# Substitutions in a nanobody directed at an ASCH domain-containing protein

Target, an ASCH domain-containing protein: MKCLSVSQPYADLIIQGKKTVELRTWNTKFRGEFLVHAPLVIKTEVCKKLGIDKESLRTGVIIGRAELYDVKVYNTAKELKSDYSKHLASSEFLDHKYGFLLKNPKELRVPIPYKGSLGIF

Starting binder, a 123-residue nanobody: QVQLVETGGGLVQAGGSLRLSCVASGGIFSTASWGWFRQAPGKERDFVAGIIAEFDSTYYQDSVKGRFTISRDNAKNTVYLQMNSLKPEDTAVYYCKAYVARGPGSRRPYDVWGRGTLVTVSS

Predicted structure:
Amino acid sequence: MKCLSVSQPYADLIIQGKKTVELRTWNTKFRGEFLVHAPLVIKTEVCKKLGIDKESLRTGVIIGRAELYDVKVYNTAKELKSDYSKHLASSEFLDHKYGFLLKNPKELRVPIPYKGSLGIF
Amino acid sequence: QVQLVETGGGLVQAGGSLRLSCVASGGIFSTASWGWFRQAPGKERDFVAGIIAEFDSTYYQDSVKGRFTISRDNAKNTVYLQMNSLKPEDTAVYYCKAYVARGPGSRRPYDVWGRGTLVTVSS
Repeated sequence: MKCLSVSQPYADLIIQGKKTVELRTWNTKFRGEFLVHAPLVIKTEVCKKLGIDKESLRTGVIIGRAELYDVKVYNTAKELKSDYSKHLASSEFLDHKYGFLLKNPKELRVPIPYKGSLGIF
Repeated sequence: QVQLVETGGGLVQAGGSLRLSCVASGGIFSTASWGWFRQAPGKERDFVAGIIAEFDSTYYQDSVKGRFTISRDNAKNTVYLQMNSLKPEDTAVYYCKAYVARGPGSRRPYDVWGRGTLVTVSS
């Protein structure tokens, strides 16, 4: 199973089913299930904007899995902003034109410690 | 008193194969997740391969994907690492790790390391 690193708080939002679009600057032909890894880095300003307690977030762990079923291309900032309720991304992601469409999140009951950089799909 | 013991290390020529074994004792491992890690001289211990029991899934560091295979035999409480197409950069002490829940409903793992087995790949 492939593994993707997603910075907190976005990793938790994916596993909770609140974030169904993951924005990237690159495309992929991969489709299927993947492991969600939360690295050590927390996007503190995103936590503040979303009212998330950063001390509650898991880091350095694989927290669950999700399924990538399609990729949406955003050609304008207007298109990207219209999907804010799905990606929850801050303005720093306005140049990210690929939206990975996610479904079927499943949280691990026992998160698995995992250190180091992960490859892309 | 959980213990993990690795075996199967040794000296092998580049392009060769080794199979590492990790035998667990002193606990219940049917729902445990597993990892193989390695430490090259002068470097930190790095992830190699893992099994997630809850998802019945395996995952690998990119540098070993397609060459290494992790597997388990629950009847023997044993985890294997089949290493094929070995390269000199695979030289390291290889460690087995088990991730076990501390109790029912716990979200914090209890983890145990093996003592390690040396793998040396000569050119």

The site was a largely hydrophobic patch formed by target strand residues Leu35 and Ile62 and a loop running through Lys106 to Tyr114. The nanobody initially engaged it mainly through CDR2, with further contacts from CDR1, CDR3 and the framework. Residues are numbered sequentially along each chain, without an antibody numbering scheme.

All structures and outcomes were computed predictions, and none was measured in a laboratory.

## 1. Y59S

The Y59S mutant was predicted to bind on par with the running best, then the starting design, which was retained. In CDR2, Tyr59 had rested against target Leu35, Ile62 and Tyr114, whereas serine only grazed target Ile120. The pose shifted: binder Phe47 moved from target Tyr114 to Phe121, binder Thr58 lost its backbone hydrogen bond to target Met1, and binder Lys65 left the like-charged target Lys2. Losses and gains may have cancelled.

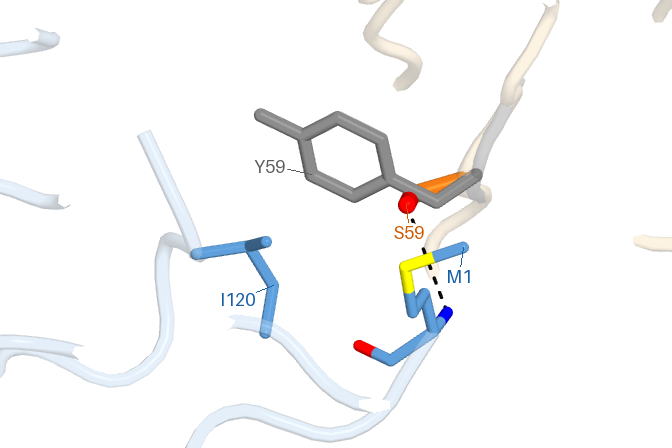
Y59S near target Met1 and Ile120 (blue), with the old side chain gray, the new one orange and the old binder laid onto the new pose. Each close-up shows one of several predicted models, with close polar atoms joined by dashes; the text goes by what most predictions agree on, which may be fewer bonds.

## 2. I52N

I52N appeared highly detrimental to predicted binding and was discarded. Ile52 of CDR2 had nestled among target Leu35, Leu108 and Ile112, and the mutant could not be placed reliably. A polar amide probably fitted poorly among side chains that offered no hydrogen-bond partners.

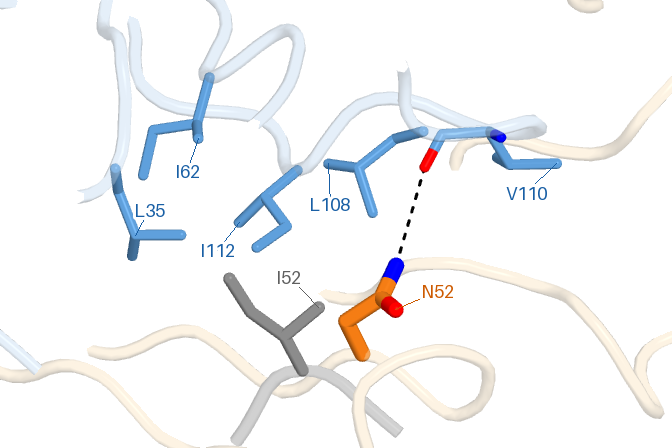
I52N with target Leu35, Ile62, Leu108, Val110 and Ile112.

## 3. I52F

In the model, the I52F mutant seemed to bind far less strongly than the running best and was dropped. Its pose was uncertain. Phenylalanine preserved hydrophobicity, so its ring may simply have been too bulky for the space between target Leu35, Leu108 and Ile112.

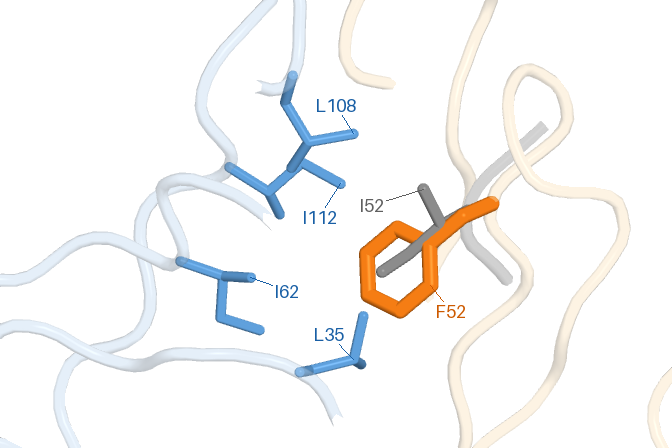
I52F with target Leu35, Ile62, Leu108 and Ile112.

## 4. Y99R

Benchmarked against the running best, the Y99R mutant ranked lower for predicted binding and was not kept. Tyr99 of CDR3 had lain against target Ile112 and Pro113; with arginine, no dependable pose emerged. A flexible, charged side chain presumably covered this nonpolar surface less well than a ring.

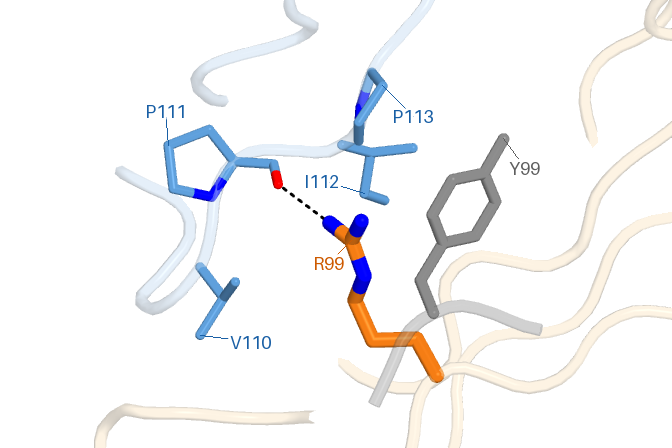
Y99R beside target Val110, Pro111, Ile112 and Pro113.

## 5. I52L

With I52L, the nanobody was expected to be a much looser partner, so Ile52 stayed. The mutant had no well-defined placement against target Leu35, Leu108 and Ile112. Because leucine matches isoleucine in size and differs in branching, the result suggested that this cluster selected for shape as well as hydrophobicity.

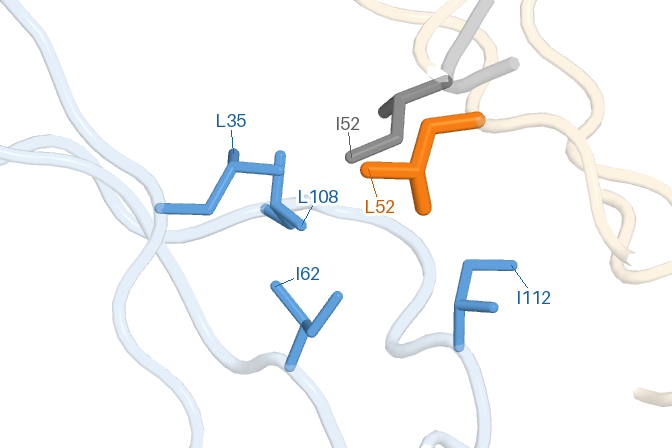
I52L with target Leu35, Ile62, Leu108 and Ile112.

## 6. E54F

After E54F, the computed affinity was far lower, and the substitution was rejected. Glu54 of CDR2 had contacted target Leu108 and Arg109, forming a salt bridge with the arginine and a hydrogen bond to its backbone. Phenylalanine could supply neither polar interaction, which may explain why the mutant lacked a reliable pose.

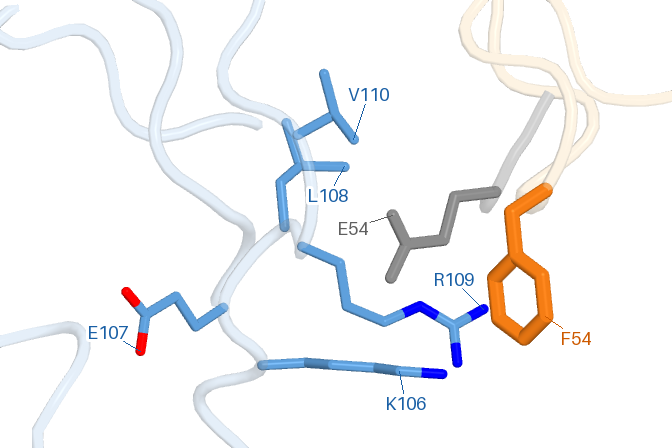
E54F, laid onto the earlier design's pose, beside target Lys106 through Val110.

## 7. F55L

The F55L mutant was predicted to bind more weakly than the running best and was set aside. Phe55 of CDR2 had spanned target Leu35, Gly64, Arg65, Lys106 and Leu108. The mutant's contacts were uncertain, but the smaller leucine probably could not cover so broad a surface.

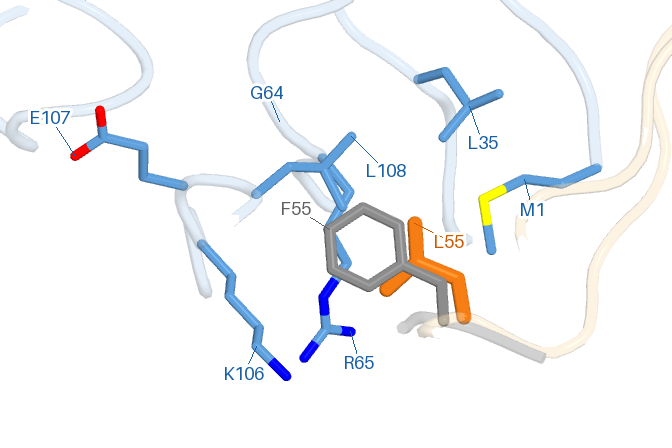
F55L among target residues including Leu35, Gly64, Arg65, Lys106 and Leu108.

## 8. E54M

E54M appeared detrimental to modelled binding and was not adopted. Again, no trustworthy pose was obtained. Flexible methionine may have been easier to accommodate than phenylalanine, but it likewise lacked the carboxylate that had engaged target Arg109.

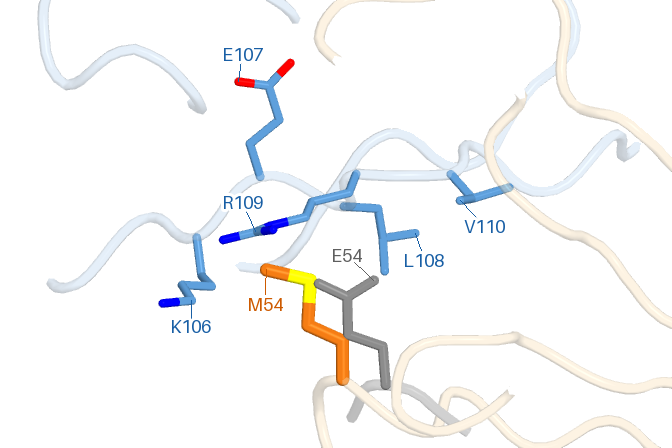
E54M beside target Lys106 through Val110.

## 9. S57A

The S57A mutant seemed, by prediction, to bind more strongly than the running best and replaced it. Ser57 of CDR2 had only brushed target Met1, whereas alanine packed against it. Removing the hydroxyl plausibly gave the nonpolar methionine a more compatible neighbour.

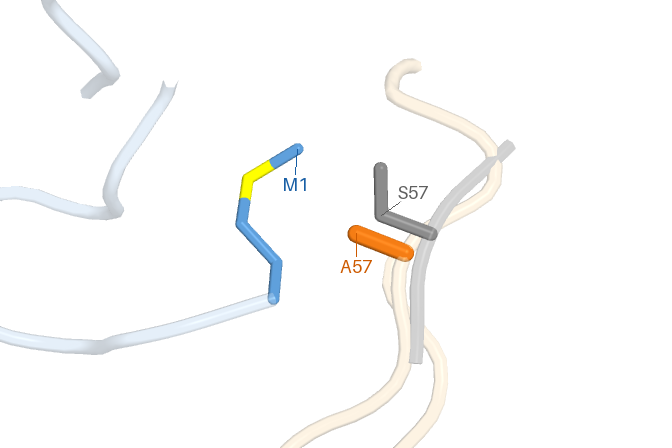
S57A next to target Met1.

## 10. I28T

Set against the running best, the I28T mutant ranked about equally for predicted binding and was not carried forward. Neither residue at this CDR1 position made a persistent target contact, consistent with tolerance of a more polar side chain. Binder Tyr59 lost its contact with target Tyr114 at no evident cost.

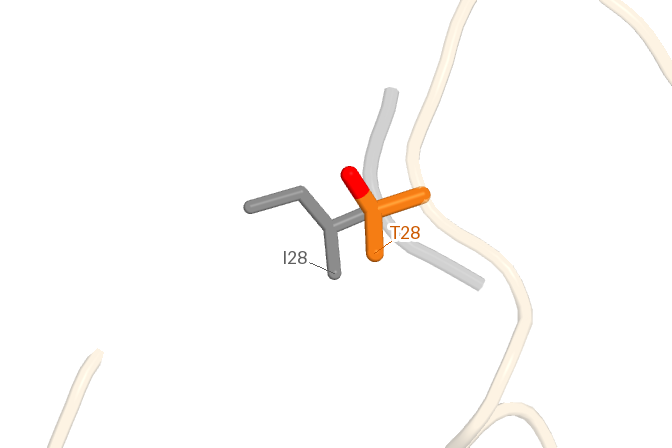
I28T, with no target residue near enough to be drawn.

## 11. D111E

With D111E, the nanobody was expected to be a much tighter partner, and this mutant became the running best. Asp111 of CDR3 had made no stable target contact. The longer glutamate just reached target Pro113, and binder Pro109 gained packing against the same residue. The extra methylene may have adjusted the loop, although these modest changes did not fully explain so large a gain.

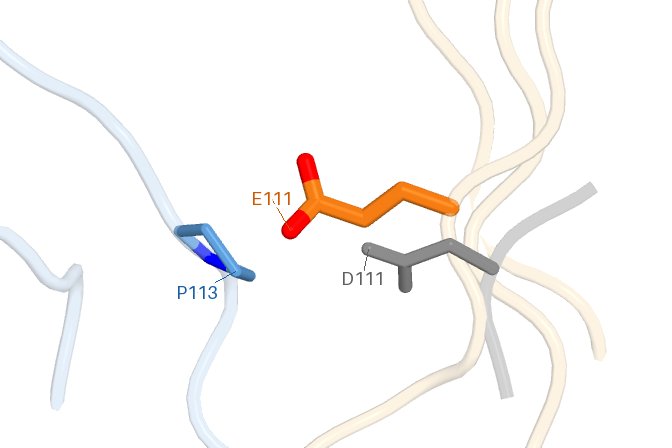
D111E near target Pro113.

## 12. R108T

After R108T, the computed affinity was about the same, so binder Arg108 was retained. Both side chains at this CDR3 position only skimmed target Val110, suggesting that neither length nor charge mattered much here. A new contact between binder Phe47 and target Leu118 brought no clear advantage.

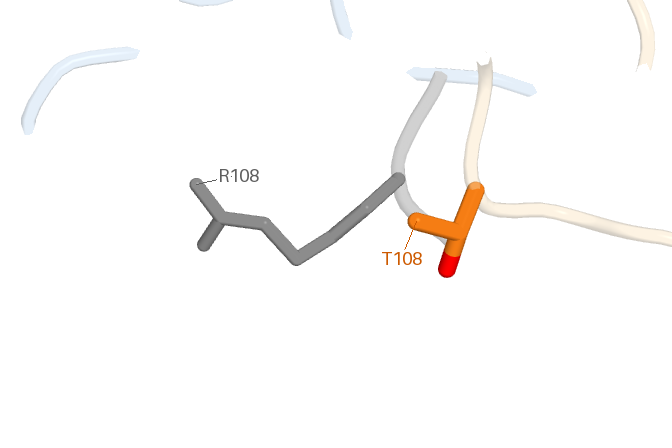
R108T, with no target residue within drawing range.

## 13. A53V

The A53V mutant was predicted to bind more strongly than the running best and was carried forward. Neither residue at this CDR2 position touched the target consistently. In CDR1, however, Ala32 gained contact with target Val110, and Ser33 recovered its initial contact with target Ile112. The bulkier valine may have acted indirectly by positioning the neighbouring loop.

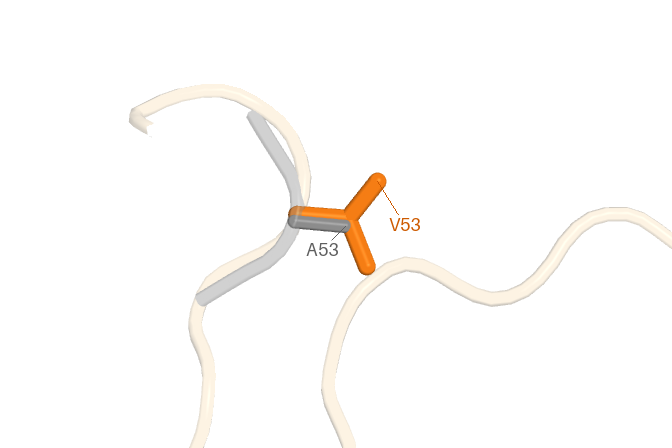
A53V, with no target residue close enough to appear.

## 14. P109G

P109G appeared beneficial to predicted binding and was incorporated. Pro109 of CDR3 had packed against target Val110 and Pro113, and glycine gave up both contacts. Meanwhile, binder Tyr99 traded target Ile112 for Val110, binder Ile52 regained target Ile112, and binder Arg107 formed a backbone hydrogen bond to target Arg58. The backbone freedom of glycine perhaps let CDR3 settle more favourably.

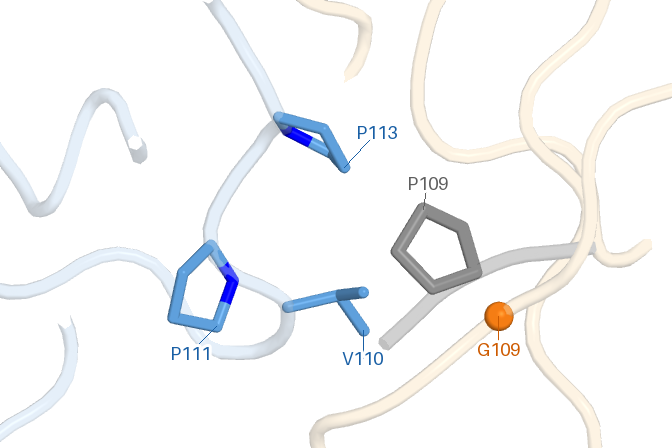
P109G beside target Val110, Pro111 and Pro113.

## 15. A101T

In the model, the A101T mutant seemed to bind less strongly than the running best and was discarded. Ala101 of CDR3 had scarcely reached target Val110, while threonine packed against it. However, binder Arg107 lost its salt bridge with target Glu107 and its hydrogen bonds to target Arg58 and Leu108. The added bulk may have displaced the loop, costing more than the new packing returned.

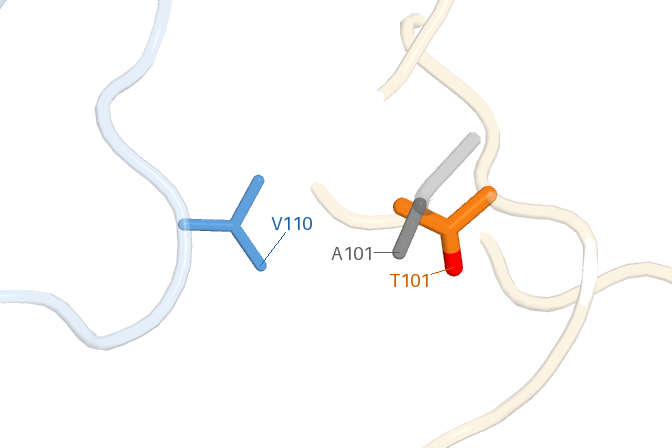
A101T next to target Val110.

## The resulting design and the target's preferences

The best design overall combined S57A, D111E, A53V and P109G. It ranked far above the start for predicted binding, and its interface was modelled with confidence.

Final sequence: QVQLVETGGGLVQAGGSLRLSCVASGGIFSTASWGWFRQAPGKERDFVAGIIVEFDATYYQDSVKGRFTISRDNAKNTVYLQMNSLKPEDTAVYYCKAYVARGPGSRRGYEVWGRGTLVTVSS

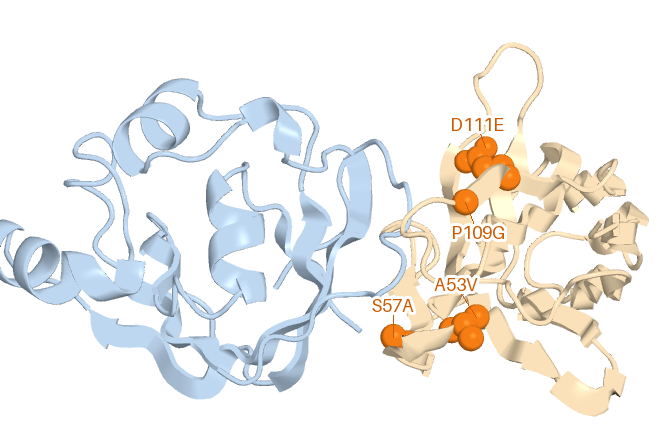
The whole final complex, with the target pale blue, the binder pale orange and the side chains that differ from the start as orange spheres.

The predictions favoured a binder anchored through CDR2: isoleucine at position 52 against the target's aliphatic cluster, glutamate at 54 and a broad aromatic ring at 55. In the final model, Glu54 kept its hydrogen bond to the backbone of target Arg109, though not the salt bridge. Small, nonpolar alanine was preferred to serine at binder position 57, beside target Met1.

In CDR3, the predictions favoured tyrosine at 99 over the target's nonpolar loop, and an arrangement that preserved the polar contacts of binder Arg107. Binder Val53, Gly109 and Glu111 seemed to help mostly indirectly, while positions 28, 59 and 108 each tolerated the one substitution tried. The predictions argued against changing polarity, size or branching at binder position 52, removing the carboxylate at 54, exchanging the rings at 55 and 99 for leucine and arginine respectively, and adding bulk at 101.